# Side-chain swaps in a nanobody against tunicamycin resistance protein

The target is tunicamycin resistance protein from Eubacteriales: MIYWINGAYGVGKSTVAEQLRAKLPKAHIFDAEEVGNAVRDNYPEECKHSIIFEGYPLWRELNCKLLKDICSKYDGDIIVPMTLVLDVSYTEIIQRLTDGGISVGYVILDGDRQTIHDRIIKRGEDEECWCMNNIQTCLDAQCGDMRAEHINTVGRTPGEIADEIIKRFESL

The starting nanobody, numbered sequentially along its chain, is: QVQLQESGGGLVQAGGSLRLSCAASGSISSIFQMTWYRQAPGKQREWVATMASGGRTKYASSVEGRFTLSRDNAKNTVYLQMNSLKPEDTAVYYCNLLDTRGSYWGQGTQVTVSS

Predicted structure:
């Protein structure tokens, strides 16, 4: 199955993904940001219209196509640590995968604004990531998303969070 | 639904200036980015400039240094200040708003630059 780990940038998605990989037999981490880099870095400058990867229709399409192809050839679980904030991304990626018969555990990691801010600062300079400048906007957009399983990260280890994710999706 | 209203287009001589506005109204959620495009007759629509909700901006090379984005969050409005206008800037200018629920387009505003 696919575990899609959503949440604000800096909430700990990558750390939770590594814990999931360690706990799940034959799990693989899919890097949707590398798909984004491939799309954006190959565009001529006049075609680089979006600051966020979700603003590129081709990014949404390629992630869906790549994940479908991997799931057709690979019998292990796929872990996708990637922030999504747009309904069109859910529709064109998550919904399209499930409509194609692929099981998707769609998770939002809930954090607090101050913890996320402090983690982003501790990593060094700001990336040109809109999430850094809009932590609260991202949290607000995601906290009301009824399509996801929400997991609180405050006061928990990445291992505890990964165990809860596995437990919530045992029946899929 | 979000509605976008573009304004500020018109006729101007080469070397002149215009300021376009894109005002968002209606049921607004979080606005993640606003983008200006333009389309001249018989040509493909081209990207002009983008502003993210945090204020970060990007410009097409053909307009960089001449065009400047700004915003008024209280009015949900993004402005495109166009200076040193050239005849090749003549086009219909469209704004696009990207929010949580999707992408929204304005009706366009005509900019005509006479030589």
């Amino acid at each position: 199955m696919i575990y899609w780990i959503n949440g604000a940038y800096g909430v700990g998605k990558s750390t939770v993904a590594e814990q999931l990989r360690a706990k799940l037999p034959k799990a693989h981490i899919f890097d949707a940001e590398e798909v984004g880099n491939a799309v954006r870095d190959n565009y001529p400058e006049e075609c680089k219209h979006s600051i966020i990867f979700e603003g590129y229709p081709l990014w949404r399409e390629l992630n869906c196509k790549l994940l479908k192809d991997i799931c057709s050839k690979y019998d292990g679980d796929i872990i996708v640590p990637m922030t999504l904030v747009l309904d069109v991304s859910y529709t064109e990626i998550i919904q399209r995968l499930t409509d194609g018969g692929i099981s998707v555990g769609y998770v939002i990691l809930d954090g607090d604004r101050q913890t996320i801010h402090d983690r982003i600062i501790k990593r060094g300079e700001d990336e040109e990531c809109w999430c850094m400048n809009n932590i609260q906007t991202c949290l607000d957009a995601q906290c009301g998303d009824m399509r996801a399983e929400h997991i609180n990260t405050v006061g928990r280890t990445p291992g505890e969070i990964a165990d809860e994710i596995i437990k919530r999706f045992e029946s899929l | 639904q979000v509605q976008l209203q573009e304004s500020g287009g018109g006729l101007v001589q080469a070397g002149g200036s215009l300021r376009l506005s894109c005002a968002a109204s209606g049921s607004i959620s979080s606005i993640f980015q606003m983008t200006w495009y333009r389309q001249a007759p018989g040509k493909q629509r081209e990207w002009v400039a983008t502003m993210a909700s945090g204020g970060r901006t990007k410009y097409a090379s053909s307009v960089e240094g001449r065009f400047t984005l700004s915003r008024d969050n209280a009015k949900n409005t993004v402005y495109l200040q166009m200076n040193s206008l050239k005849p090749e800037d003549t086009a219909v200018y469209y704004c696009n708003l990207l929010d949580t629920r999707g992408s929204y387009w304005g009706q366009g505003t005509q900019v005509t630059v006479s030589s």

None of these binders has been made or tested, and all structures and binding effects are predictions.

## CDR1 and its neighboring loops

The first mutant, Ser30→Ile + Gln33→Glu, has a predicted affinity above that of the starting sequence. In the binder's CDR1, Ser30 only grazes target Thr137, whereas the larger Ile30 rests against target Asp140 and Ala141. Glu33 keeps the glutamine's hydrogen bonds to target Ser50 and the Ile51 backbone, and adds one to the Ile52 backbone. Either swap could account for the gain, and the double mutant becomes the parent sequence.

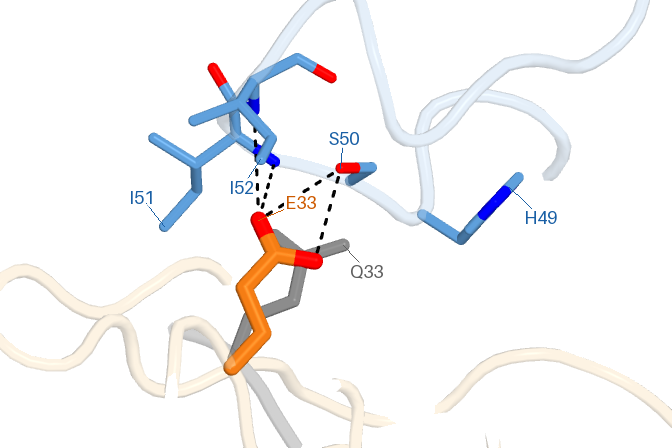
Gln33→Glu beside target His49, Ser50, Ile51 and Ile52, with the old side chain gray, the new one orange and target residues blue. Dashes in these pictures mark polar contacts in a single prediction; a bond that most other predictions lack is treated as absent in the text.

In the Ser53→Arg mutant, predicted recognition of the target is far poorer than in the parent sequence. Ser53, in CDR2, hydrogen-bonds to target Asn134 and Thr137, but with arginine the complex cannot be modelled reliably. The long side chain may not fit where the small hydroxyl sits in this parent, and serine stays.

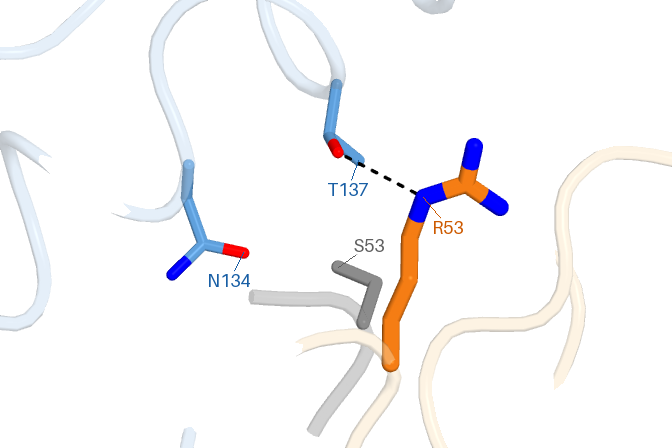
Ser53→Arg with target Asn134 and Thr137.

Glu33→Ser + Thr100→Tyr probably impairs binding severely and is discarded. Serine is likely too short to reproduce the bonds from Glu33 to target residues 50–52, while tyrosine adds a large ring where CDR3 pairs backbone to backbone with target Asp87. No dependable binding arrangement emerges, and the loss cannot be assigned to either swap.

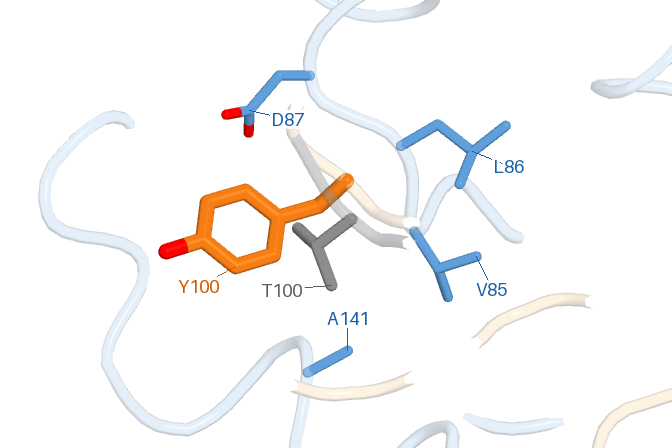
Thr100→Tyr, laid onto the earlier design's pose, near target Val85, Leu86, Asp87 and Ala141.

## The CDR2 face

The Arg56→Tyr mutant's modelled grip on the target is tighter than the parent's. Both side chains at this CDR2 position lie against target Ile51, and an uncharged aromatic ring plausibly suits that nonpolar neighbor better than a flexible, charged arginine. Binder Lys58 also gains a salt bridge to target Glu45. Tyr56 joins the parent sequence.

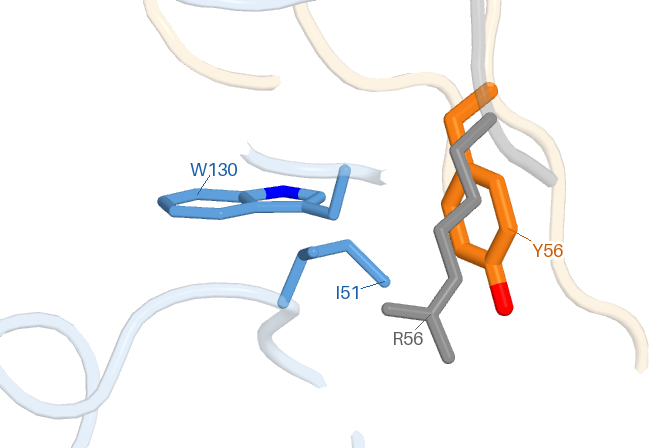
Arg56→Tyr with target Ile51 and Trp130.

Ser53→Arg, now made alongside Tyr56, is predicted to bind much less strongly than the parent sequence. The arginine leans against target Thr137 but does not replace the serine's hydrogen bonds to that residue and target Asn134. This exchange appears costly in the present background, so the swap is dropped.

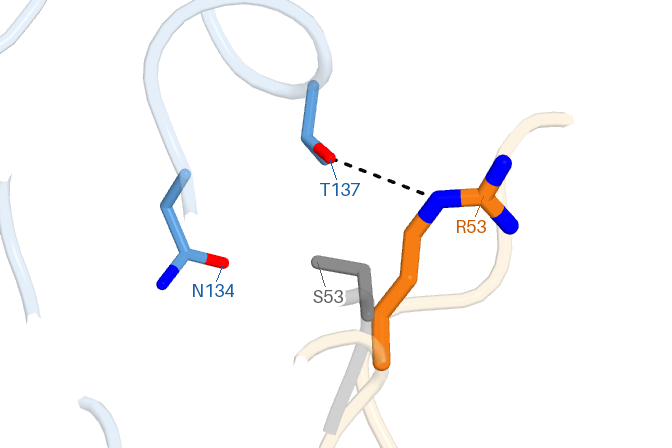
Ser53→Arg in the Tyr56 background, with target Asn134 and Thr137.

For Gly54→Leu, the computed affinity declines from that of the parent sequence. The CDR2 glycine hardly reaches target Asn133, while leucine makes full contact, so added contact alone does not predict the result. Leucine may be a poor partner for the polar amide, or the loop may need glycine's backbone freedom. Gly54 is kept.

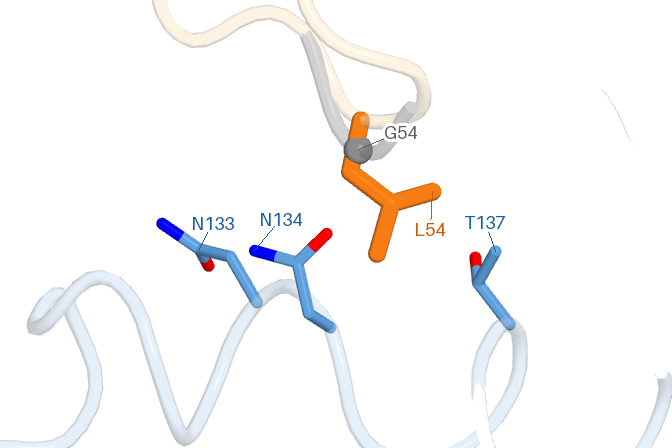
Gly54→Leu near target Asn133, Asn134 and Thr137.

With Ser53→Leu + Leu98→Asn, recognition of the target is expected to be far poorer than in the parent sequence. The first swap removes the hydroxyl bonded to target Asn134 and Thr137, and the second puts a polar amide where CDR3 meets nonpolar target Leu86. The mutant's placement on the target is uncertain, either swap could be responsible, and neither is retained.

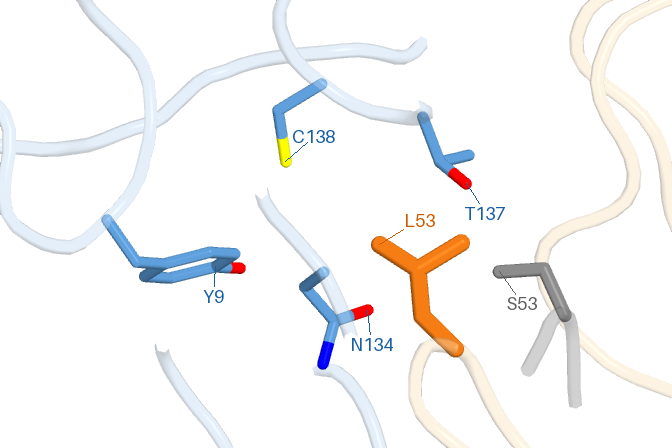
Ser53→Leu near target Tyr9, Asn134, Thr137 and Cys138.

Thr50→Trp probably weakens binding greatly. Thr50, in CDR2, hydrogen-bonds to the backbone of target His49, and the mutant yields no trustworthy model of the complex. A bulky indole likely cannot be accommodated so close to the target loop, and the parent keeps its threonine.

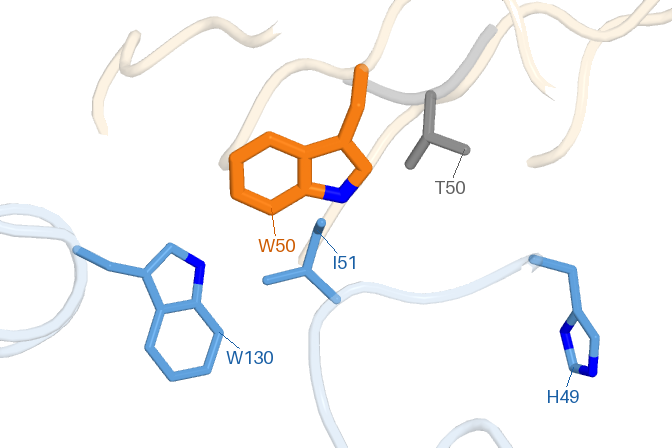
Thr50→Trp with target His49, Ile51 and Trp130.

## Around target Val85, Thr137 and Ala141

The predicted hold of the Phe32→Ile mutant on the target is firmer than before. In CDR1, the phenylalanine ring spans target Val85, Leu86, Thr137 and Ala141, whereas the smaller isoleucine sits against target Ile52 and Val85. Elsewhere, binder Thr50 meets target Ile51 and framework Ser61 bonds to target Glu45. Binder Ser53 loses its bond to target Asn134, and the salt bridge from binder Lys58 disappears. These shifts suggest that a compact aliphatic side chain lets the nanobody settle more favorably, and Ile32 is carried forward.

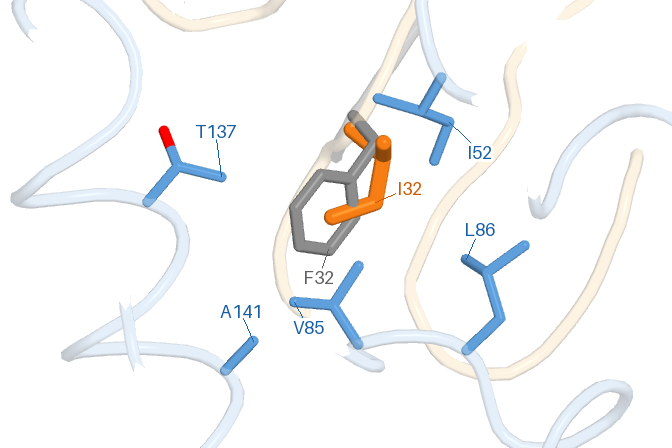
Phe32→Ile among target Ile52, Val85, Leu86, Thr137 and Ala141.

The Ser53→Pro mutant is computed to bind about as strongly as the parent sequence. The serine now hydrogen-bonds only to target Thr137, and proline gives up that bond and merely brushes the residue. The bond therefore seems dispensable in the Ile32 background, though the swap offers no advantage and is not adopted.

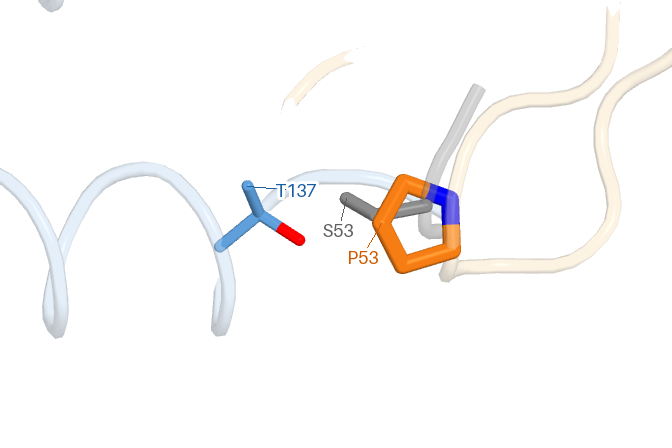
Ser53→Pro beside target Thr137.

Predicted affinity for Ile30→Thr shows no real departure from the parent sequence. Threonine, branched like isoleucine but smaller and more polar, still rests on target Asp140 and Ala141. Reaching this helix may matter more than being strongly hydrophobic. Ile30 remains.

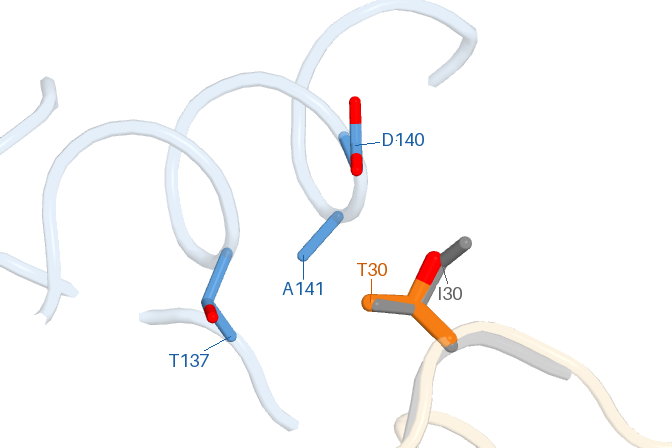
Ile30→Thr with target Thr137, Asp140 and Ala141.

In the Thr100→Gly mutant, modelled recognition is poorer than in the parent sequence. The CDR3 backbone bond to target Asp87 survives, but the side-chain contact with target Ala141 goes. Binder Glu33 also loses its packing against target Ile51, and binder Ser61 its bond to target Glu45. The threonine, which is retained, likely both fills space and steadies the loop.

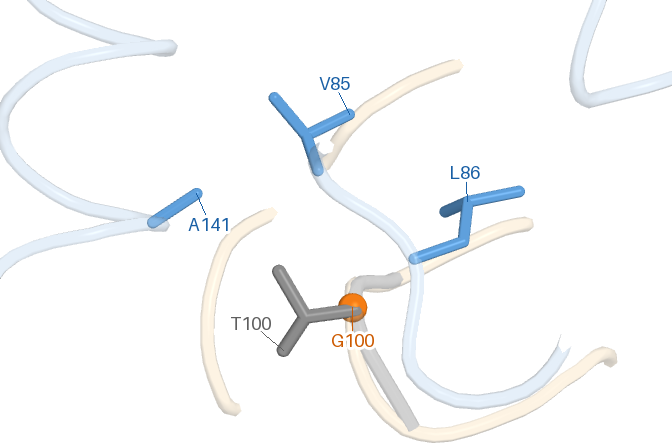
Thr100→Gly near target Val85, Leu86 and Ala141.

Ile32→Leu + Thr35→Ile probably makes little difference to binding. Leu32 keeps the contacts with target Ile52 and Val85 and extends to target Leu86, while CDR1 position 35 only skims target His49 with either side chain. Binder Ala52 gains contact with target Ile51, and binder Ser53 regains its bond to target Asn134. However, binder Glu33 loses its packing on target Ile51 and its bond to the Ile52 backbone, and binder Tyr56 parts from target Trp130, which it touches in the parent. The gains and losses may cancel, and the parent sequence stands.

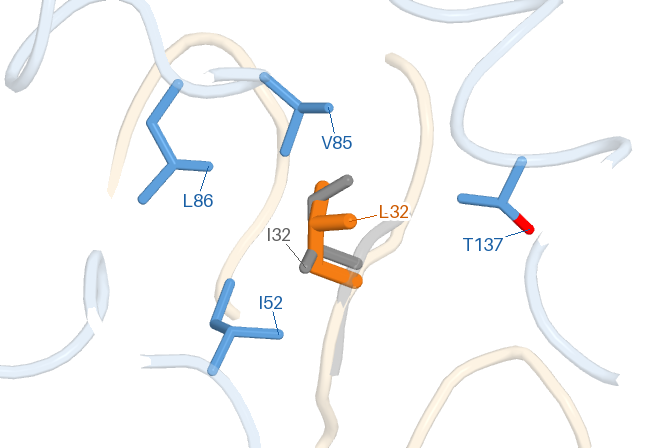
Ile32→Leu among target Ile52, Val85, Leu86 and Thr137.

## The target's Ile51 loop and the adjoining helix

With Ser53→Arg in the Ile32 background, the expected grip is neither tighter nor looser than the parent's. Arginine gives up the hydrogen bond to target Thr137 but lies along Thr137 and Asp140, forming a salt bridge with the latter. Binder Glu33 meanwhile loses its packing on target Ile51 and its bond to the Ile52 backbone. This parent differs from the last one to receive the swap only by Phe32→Ile, so tolerance at position 53 appears to depend on position 32. Without a net gain, serine stays.

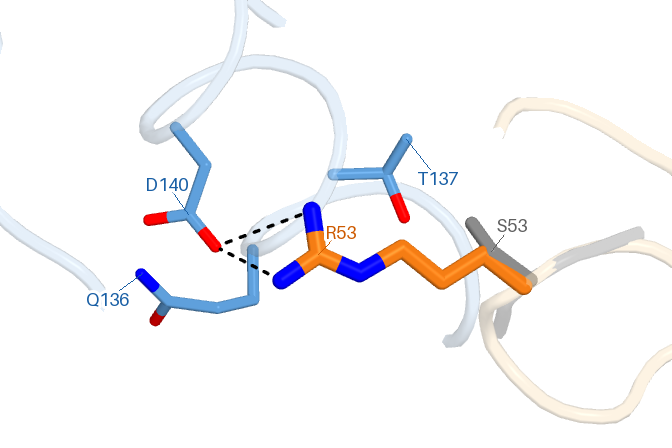
Ser53→Arg in the Ile32 background, with target Gln136, Thr137 and Asp140.

The Lys58→Gln mutant is predicted to bind on a par with the parent sequence. Glutamine preserves this CDR2 position's contact with target Ile51 but drops the hydrogen bond to the target Lys48 backbone. Neither that bond nor the positive charge seems essential, and the parent is unchanged.

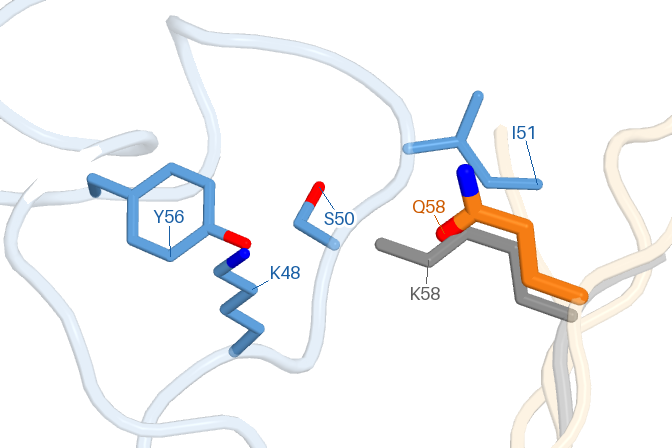
Lys58→Gln near target Lys48, Ser50, Ile51 and Tyr56.

Computed affinity falls steeply with Glu33→Gln, which restores the starting residue. Glutamine still bonds to target Ser50 and the Ile51 backbone, but it loses the bond to the Ile52 backbone and the packing against Ile51. Binder Ile30 also comes away from target Asp140 and Ala141, as does binder Thr100 from Ala141. A carboxylate can accept hydrogen bonds on both oxygens, which likely lets glutamate anchor successive backbone NH groups and position the rest of the interface. This single swap isolates the value of Glu33, which is kept.

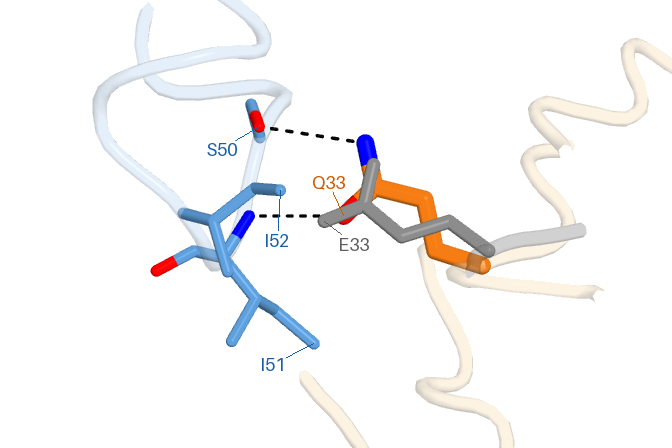
Glu33→Gln with target Ser50, Ile51 and Ile52.

For Ile32→Gly + Leu98→Val, predicted recognition is much poorer than for the parent sequence. Glycine removes the side chain that meets target Ile52 and Val85, and valine shortens the one that meets target Leu86. The complex is not placed with any certainty. Stripping this nonpolar patch is a plausible cause, although the two effects cannot be separated, and both swaps are discarded.

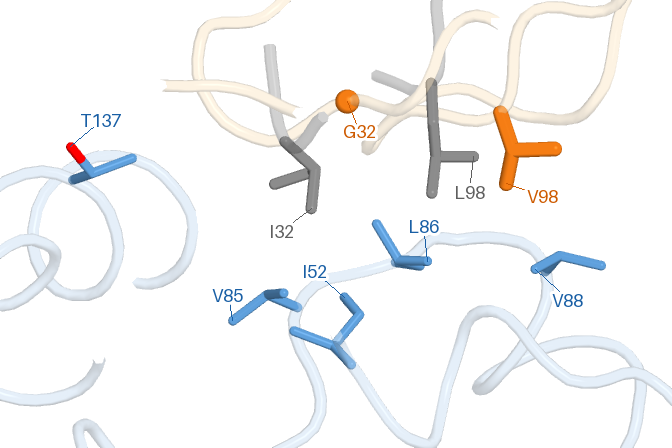
Ile32→Gly + Leu98→Val near target Ile52, Val85, Leu86, Val88 and Thr137.

Tyr56→Phe probably leaves binding about the same. Phenylalanine contacts target Ile51 and Trp130 just as tyrosine does, suggesting that the ring matters more than the hydroxyl. Binder Lys58 gains contact with target Lys48, while binder Glu33 loses its packing against target Ile51. Tyr56 is retained.

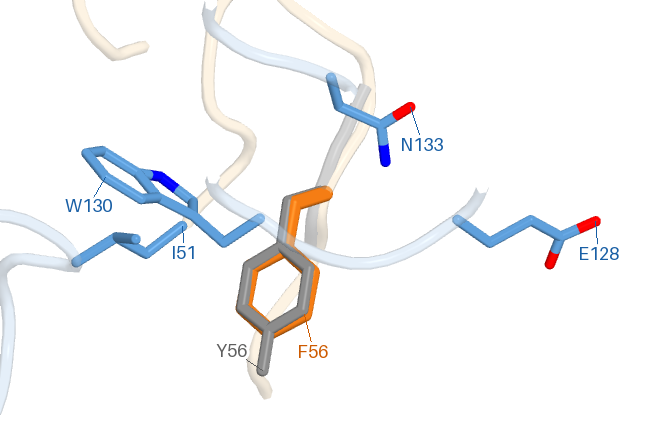
Tyr56→Phe with target Ile51, Glu128, Trp130 and Asn133.

## The assembled interface

The best design carries Ser30→Ile + Phe32→Ile + Gln33→Glu + Arg56→Tyr. It is predicted to bind far better than the starting nanobody, and its interface is modelled with confidence.

Its sequence is: QVQLQESGGGLVQAGGSLRLSCAASGSISIIIEMTWYRQAPGKQREWVATMASGGYTKYASSVEGRFTLSRDNAKNTVYLQMNSLKPEDTAVYYCNLLDTRGSYWGQGTQVTVSS

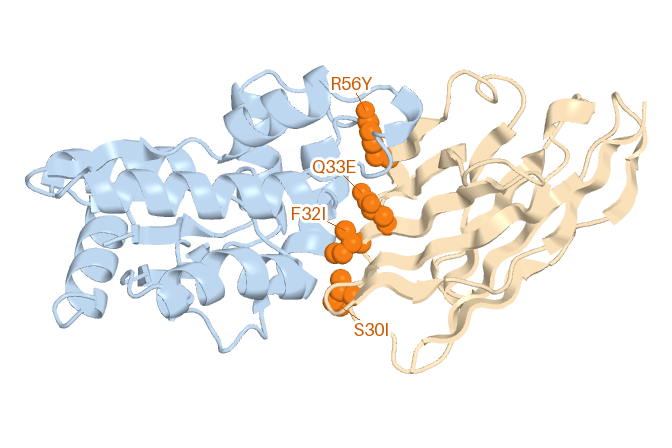
The final complex, with the target pale blue, the binder pale orange and the side chains that differ from the start shown as orange spheres.

## What the target wants from a binder

The predictions favor a binder anchored on the target loop from Lys48 to Ile52. Binder position 33 calls for glutamate, bonded to target Ser50 and the backbone of Ile51 and Ile52. Binder position 50 suits a small residue such as threonine, which bonds to the target His49 backbone, and position 56 suits tyrosine or phenylalanine against target Ile51 and Trp130. In the framework, binder Tyr37 and Trp47 flank target His49 and Ser61 bonds to target Glu45, though these positions were not varied.

At the nonpolar patch of target Ile52, Val85 and Leu86, the models favor a mid-sized aliphatic residue at binder position 32, with leucine retained at 98. Binder Thr100 pairs with the target Asp87 backbone and touches Ala141, and either isoleucine or threonine at binder position 30 covers target Asp140 and Ala141. Binder position 58 accepts glutamine. Position 53 accepts proline or arginine once Ile32 is present, but serine is the safer choice across backgrounds.

On the binder, the predictions argue against glutamine at 33, tryptophan at 50, leucine at 54, glycine at 100, and arginine at 53 alongside Phe32. Shrinking Leu98 or making it polar, and removing the side chain at 32, also look risky, although the evidence for these comes only from double mutants.